User: The target is an Rha family transcriptional regulator from Enterobacterales.

Target sequence: MKHLIKIANGQPVVSSKVVADEFGREHKNLMQNLRSLIDSGHLGELDFKPSSYTDRQNKNQPCYELTERGFLIAMPFIGGDKARDGQVRLVDSFIAYREKAKREAAIQAERDLARVEYRPMTNAIKISKEEPETGIQLQCA

Starting minibinder: EEEDEEDEEEEEERRRRRERREFYRYAYEQLYEQLEYLKHRIKKAPPGSEERKRLKRLYKNAKAYAKFFYKRFKRELELEENQ

Computed backbone of the complex, before any changes:
């Protein structure tokens, strides 16, 4: 499976180069469209980040990293002869990230509650106290 | 042990459906705002101009994406309600 998105500052992003390749659009033309959306304010500061990539000639070239919202806003402007397939692949990639992030958060919450339940039980055994210490933390176990 | 694996698979599938539904809803909302923006731009563009023609193509494309996400959102919602 291709890894079409990456994580930047804790959120999924896709580079404009990847978008262009998946949609069958020349990256130069996509950059022009993205610049227009930025200049008009349609893409806000939280929708994109200037970035770069290394081309086949080992030269540094500019691109944008688009967030989930940035990609969705830009999508009707992208074009390209593979746009339908590119859209499906990138949408599926963003959905998969959402699923993974939610699953990891649920697993971590279960582990956090298990640690809390263990620690109060250990202390309670020593003291033999009356009150339920971990009522709310026990809910997730 | 196979029953535990089947339960985990079912929970994963329910999670995938919820995330697809939420993504499709969010995508539709973003594209709907795009359609309103494009309608305003088209109205301001001179009749017969290349600008207006370009905006109408973008509107048609955005509308197709919006319909696609709306239909998938409704399909996921119906599947969840039948569970």
């Amino acid at each position: 499976m291709k890894h079409l998105i990456k994580i930047a500052n804790g959120q999924p992003v896709v580079s404009s180069k990847v978008v262009a390749d998946e949609f069958g659009r020349e990256h130069k033309n996509l950059m022009q469209n993205l610049r227009s959306l930025i200049d008009s304010g349609h893409l806000g500061e939280l929708d994109f980040k200037p970035s770069s990539y290394t081309d086949r000639q080992n030269k540094n070239q500019p691109c944008y990293e688009l967030t989930e919202r940035g990609f969705l806003i830009a999508m009707p402007f992208i074009g390209g002869d593979k746009a339908r397939d590119g859209q499906v692949r990138l949408v599926d990639s963003f959905i998969a990230y959402r699923e993974k992030a939610k699953r990891e958060a649920a697993i971590q919450a279960e582990r956090d509650l298990a640690r809390v339940e263990y620690r109060p039980m250990t202390n309670a055994i020593k003291i033999s106290k009356e009150e339920p210490e971990t009522g709310i933390q026990l809910q997730c176990a | 042990e196979e029953e535990d694996e089947e339960d985990e698979e079912e929970e994963e599938e329910r999670r995938r459906r919820r995330e697809r539904r939420e993504f499709y809803r969010y995508a539709y909302e973003q594209l709907y705002e795009q359609l309103e923006y494009l309608k305003h731009r088209i109205k301001k563009a001179p009749p017969g101009s290349e600008e207006r023609k370009r905006l109408k193509r973008l509107y048609k494309n955005a509308k197709a994406y919006a319909k696609f996400f709306y239909k998938r959102f409704k399909r996921e919602l119906e599947l969840e309600e039948n569970q």

Advisor: Every structure and every effect on binding here is a model's prediction, with no assay behind it.

User: Should the binder mutant F23T be considered a gain-of-binding variant?

Advisor: No, it is predicted to lose a great deal of binding. Phe23, on the binder's first helix, nestles among the target's Leu72, Val91, Phe94 and Ile95 and also meets its Glu68 and Arg98. With threonine, the model finds no reliable placement for the binder. A small, polar side chain probably cannot fill this largely hydrophobic pocket. The starting design remains the template.

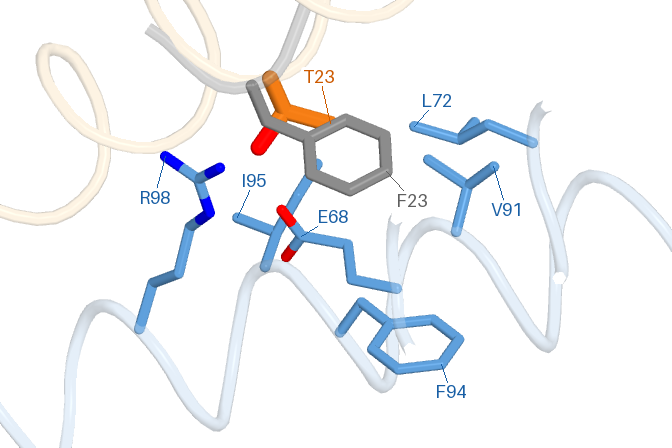
F23T beside target Leu72, Val91, Phe94 and Ile95, with the old side chain gray, the new one orange and target residues blue. Dashes in these pictures mark polar contacts in a single prediction; the text goes by what most predictions agree on, which may be fewer bonds.

User: What does E1M do to the strength of the complex?

Advisor: Nothing notable, by prediction. Binder position 1 sits in a terminal loop, where neither glutamate nor methionine keeps hold of the target. The binder shifts and its Gln34 stops resting against target Ile73, at no apparent cost. The swap is not kept.

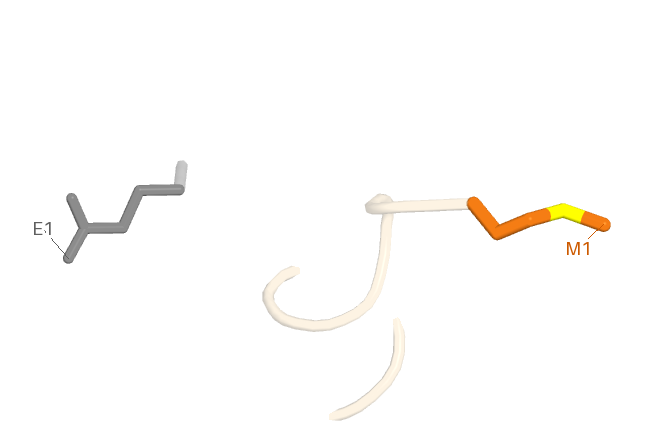
E1M, with no target residue near enough to draw.

User: If the R15I mutant were made, would it lose grip on the target?

Advisor: No, its grip is expected to tighten. Arg15, on the binder's first helix, lies against target Arg103, putting like charges together. Isoleucine is uncharged and only grazes target Glu99 and Lys102, so relief of repulsion is the likely benefit. The pose also moves, and binder Glu12 trades its salt bridge with target Arg103 for simple packing. This mutant becomes the template.

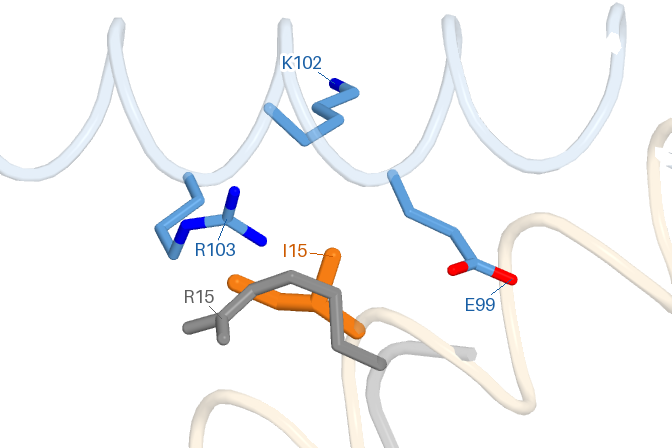
R15I with target Glu99, Lys102 and Arg103.

User: If F23Q were made, would you call the result a stronger or weaker binder?

Advisor: Much weaker, as modelled. The binder gives up the ring that sits among target Leu72, Val91, Phe94 and Ile95, and no convincing complex forms. Glutamine is longer than threonine, but its amide seeks hydrogen bonds, which presumably suits those greasy side chains poorly. The template keeps Phe23.

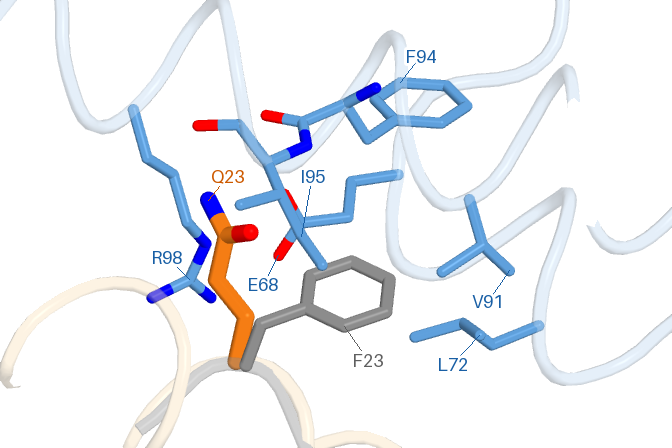
F23Q with target Leu72, Val91, Phe94 and Ile95.

User: Does R16K/R18L count as a gain-of-binding mutant?

Advisor: No, the predicted effect is neutral. Both swaps are on the binder's first helix. Lys16 keeps the positive charge and leans on target Glu99 just as arginine does, while position 18 has no lasting target contact as either arginine or leucine. Neither swap is carried forward.

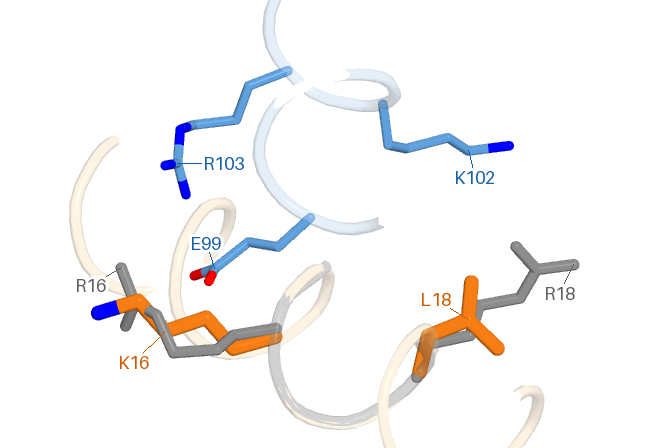
R16K/R18L with target Glu99, Lys102 and Arg103.

User: How does Q34S affect the strength of the complex?

Advisor: It is predicted to strengthen it. In the template, Gln34 on the first helix only brushes target His42, Ile73 and Phe77. Serine makes a hydrogen bond to that histidine, and binder Glu33 gains a salt bridge with target Arg69. The shorter side chain may place its polar group at a better distance. Q34S joins R15I in the template.

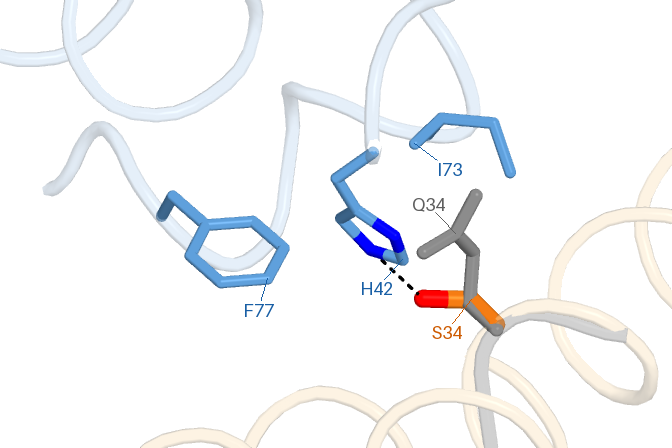
Q34S with target His42, Ile73 and Phe77.

User: Would an F23M mutant lose grip on the target?

Advisor: Yes, its computed grip loosens sharply. Where Phe23 fills the pocket around target Leu72 and Phe94, methionine leaves the binder without a trustworthy pose. Since methionine is hydrophobic too, greasiness alone seems insufficient, and the broad, rigid ring probably matters. The template is unchanged.

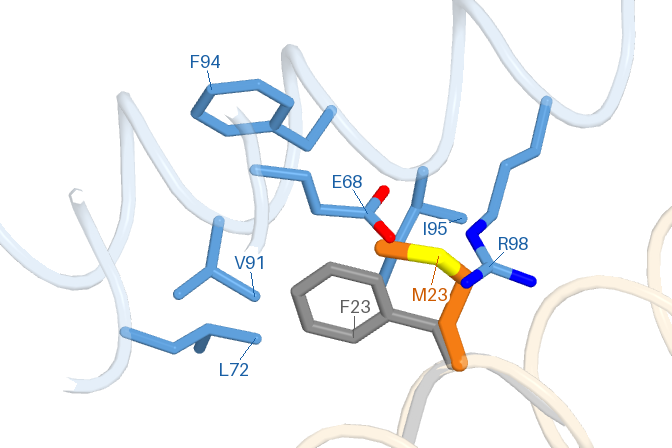
F23M with target Leu72, Val91, Phe94 and Ile95.

User: Would F69L give a stronger or weaker binder?

Advisor: A far weaker one, the model predicts. Phe69, on the binder's second helix, presses against target Leu72, Met75 and Val91. Leucine holds no steady contact, perhaps because it cannot reach as far. The binder shifts, its Arg16 and Glu19 lose their packing against target Glu99, and Glu19 also comes off target Arg98. New salt bridges, from binder Glu19 to target Lys102 and binder Arg20 to target Glu99, apparently do not compensate. Phe69 stays.

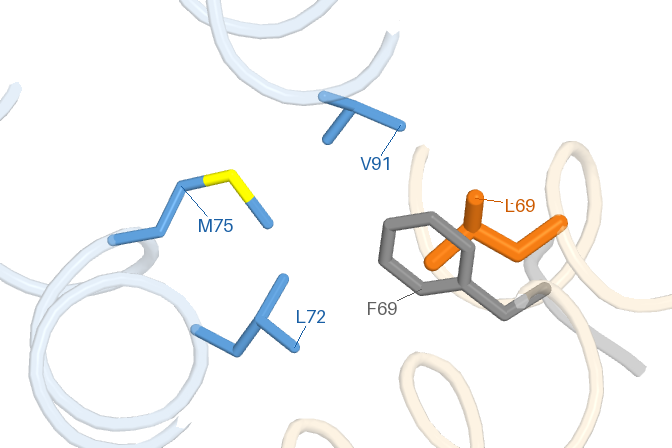
F69L with target Leu72, Met75 and Val91.

User: Should I15D/E19Y be considered a gain-of-binding mutant?

Advisor: No, a large loss of binding is predicted. On the template's first helix, Ile15 rests on target Lys102, and Glu19 lies along target Arg98, Glu99 and Lys102. In the mutant the pose changes and neither new residue stays in touch with the target. Losing a glutamate beside two positive side chains could hurt, as could losing isoleucine's packing, but the effects cannot be separated. Both swaps are dropped.

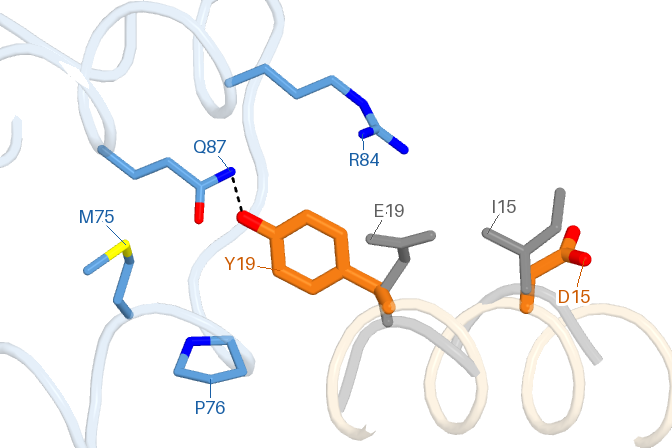
I15D/E19Y with target Met75, Pro76, Arg84 and Gln87.

User: What does L31G do to the strength of the complex?

Advisor: It weakens it greatly in the prediction. Leu31, on the binder's first helix, covers target Pro76, and with glycine the binder cannot be placed with confidence. Glycine removes the nonpolar side chain and also tends to destabilize helices, so either effect could be responsible. The template stands.

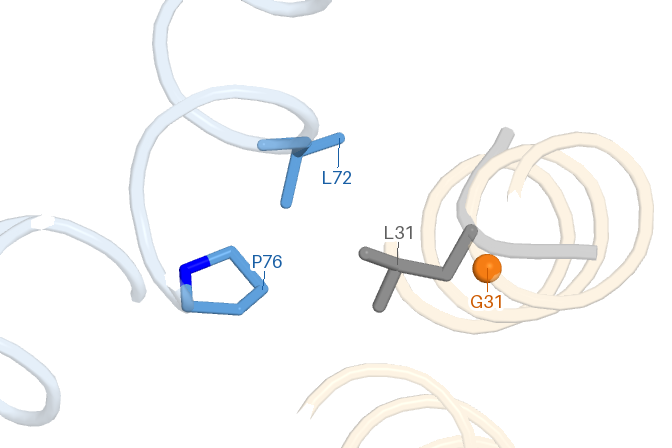
L31G with target Leu72 and Pro76.

User: If Y26D were made, would the binder lose grip?

Advisor: Yes, its grip is expected to loosen severely. Tyr26, on the binder's first helix, lies against target Arg69 and Leu72, whereas the aspartate mutant has no well-defined bound position. A negative charge might look attractive near arginine, but it probably cannot replace the ring's wide packing surface. Tyr26 is retained.

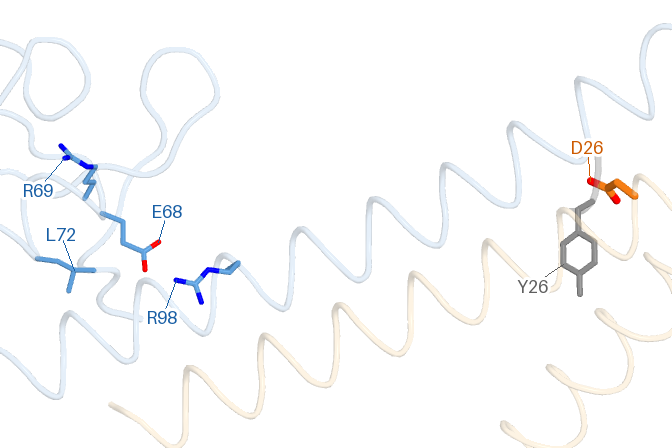
Y26D with target Glu68, Arg69, Leu72 and Arg98.

User: Would you call L31M/R54K a stronger or weaker binder?

Advisor: Stronger, as predicted. Binder Leu31 contacts target Pro76, while the longer, more flexible Met31 also reaches target Leu72 and Met75. On the binder's second helix, Arg54 has no stable contact and Lys54 just skims target Asn33. The pose adjusts, so that binder Arg20 forms a salt bridge with target Glu99 and binder Tyr37 settles against target Leu37 and Ser40. Methionine's wider coverage is a plausible explanation, but neither swap is tested alone. Both enter the template.

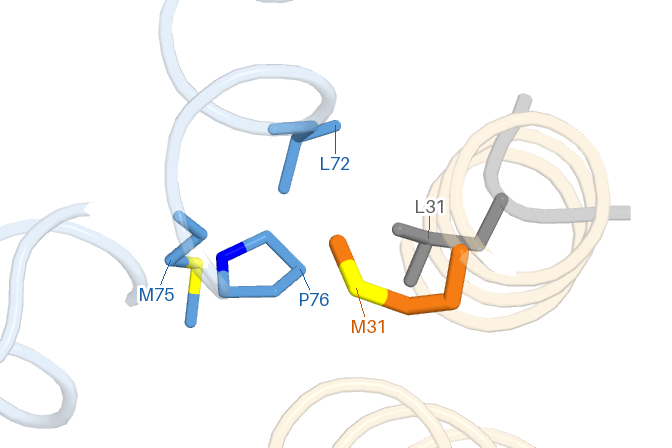
L31M with target Leu72, Met75 and Pro76.

User: On this template, does F23T count as a gain-of-binding mutant?

Advisor: No, predicted binding again falls steeply. Binder Phe23 still occupies the same target pocket, and threonine again yields no credible complex. The gains elsewhere do not seem to make the ring dispensable, so it stays.

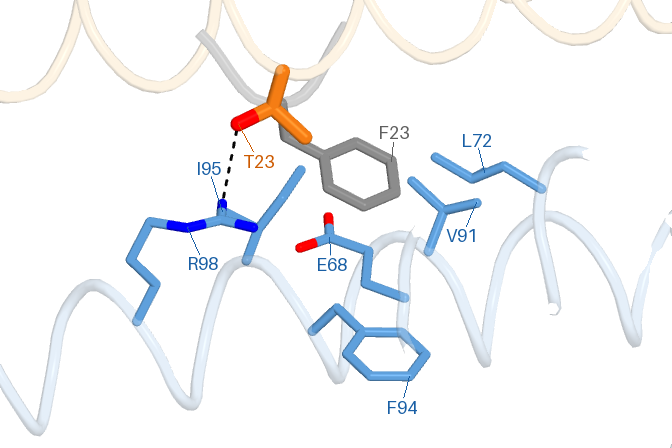
F23T with target Glu68, Leu72, Val91, Phe94, Ile95 and Arg98.

User: What does A27G/S34H do to the strength of the complex?

Advisor: It is computed to weaken it drastically. On the binder's first helix, Ala27 touches target Leu72, and Ser34 hydrogen-bonds to target His42 and the backbone of target Ile73. The mutant has no dependable pose. Glycine may loosen the helix, and histidine may be too bulky for serine's place, but the blame cannot be assigned to either. Neither is kept.

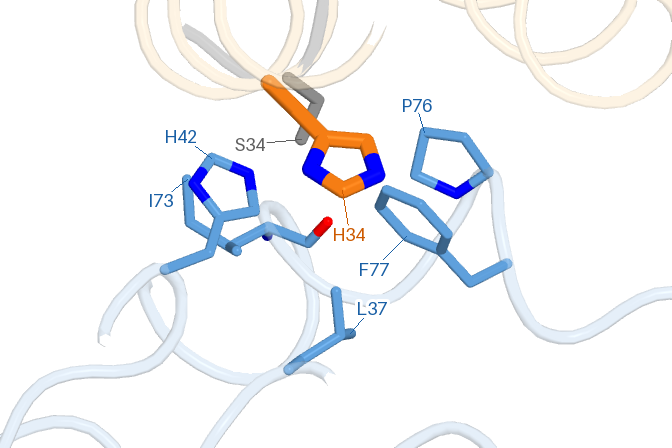
S34H with target Leu37, His42, Ile73, Pro76 and Phe77.

User: Would the E33D/N61M mutant lose grip on the target?

Advisor: Yes, its modelled grip is far looser. Glu33, on the binder's first helix, forms a salt bridge with target Arg69, and Asn61, on its second, hydrogen-bonds to the backbone of target Pro76. After the swaps, the binder's placement is uncertain. Aspartate has less reach and methionine's side chain cannot donate that hydrogen bond, so either or both might account for the loss. The template stays as it is.

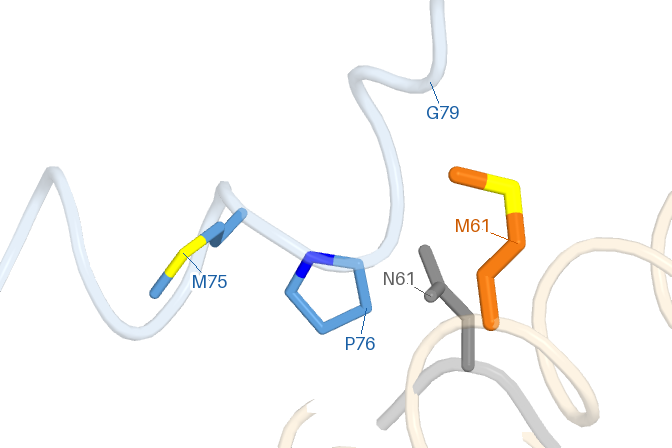
N61M with target Met75, Pro76 and Gly79.

User: If E11R were made, would the binder be stronger or weaker?

Advisor: Neither; it is predicted to be comparable to the template. Glu11, on the binder's first helix, has no persistent target contact. Arginine forms a salt bridge with target Glu110, and binder Ile15 picks up contact with target Arg103. These additions bring no clear benefit, possibly because water competes well for exposed charges. The swap is not adopted.

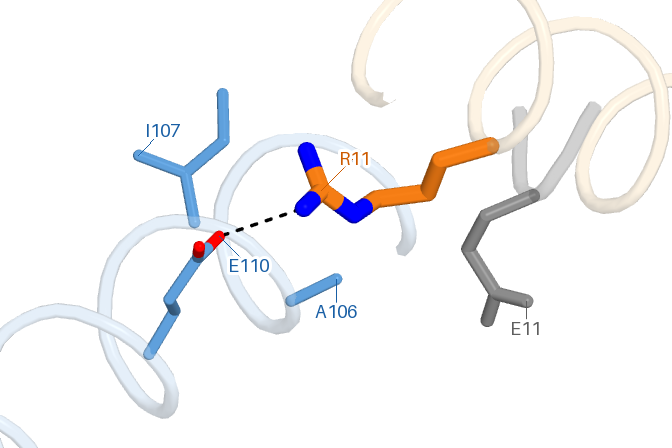
E11R with target Ala106, Ile107 and Glu110.

User: Should R16K by itself be considered a gain-of-binding mutant?

Advisor: No, binding is expected to stay about the same. Although the pose shifts, lysine on the binder's first helix rests against target Glu99 as arginine does, which suggests that either long, positive side chain serves. The template keeps Arg16.

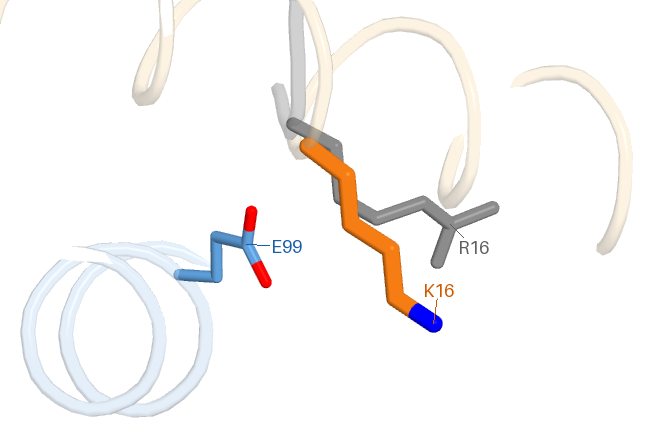
R16K with target Glu99.

User: Which design comes out best, and what does this target want from a binder?

Advisor: The best is the template carrying R15I/L31M/Q34S/R54K. It is predicted to bind far better than the starting design, and its interface is modelled with confidence.

Its sequence is: EEEDEEDEEEEEERIRRRERREFYRYAYEQMYESLEYLKHRIKKAPPGSEERKKLKRLYKNAKAYAKFFYKRFKRELELEENQ

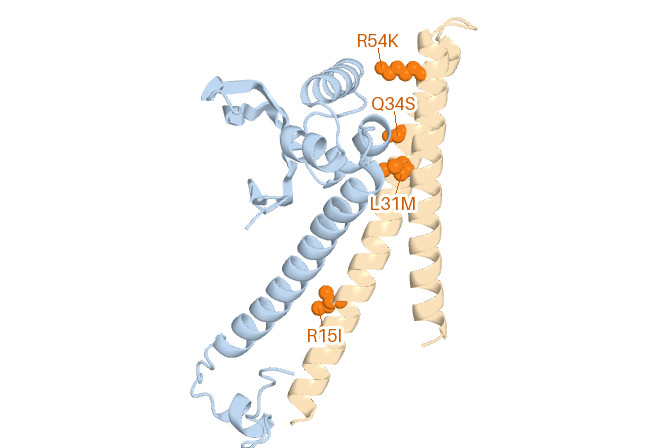
The whole final complex, with the target pale blue, the binder pale orange and the side chains of R15I/L31M/Q34S/R54K as orange spheres.

The predictions favor a hydrophobic center built on aromatic rings. Binder Phe23 fills the pocket lined by target Leu72, Val91, Phe94 and Ile95, binder Tyr26 covers target Arg69 and Leu72, and binder Phe69 meets target Met75 and Val91. Binder position 31 suits a sizeable nonpolar side chain over target Pro76, with methionine favored when accompanied by Lys54.

Around that center, they favor a small hydrogen-bonding serine at binder position 34, facing target His42, and uncharged isoleucine over arginine at position 15, near target Lys102 and Arg103. The binder's Glu19, Ala27, Glu33 and Asn61 seem worth keeping, though the evidence for each comes only from paired swaps. Its positions 1, 11, 16 and 18 tolerate the changes tried, with no predicted gain.

The predictions argue against replacing the interface rings with polar side chains, or even with methionine at binder position 23 or leucine at 69, and against glycine in the contact face of the first helix. An added salt bridge does not by itself promise better predicted binding, and it appears to be a poor trade for aromatic packing.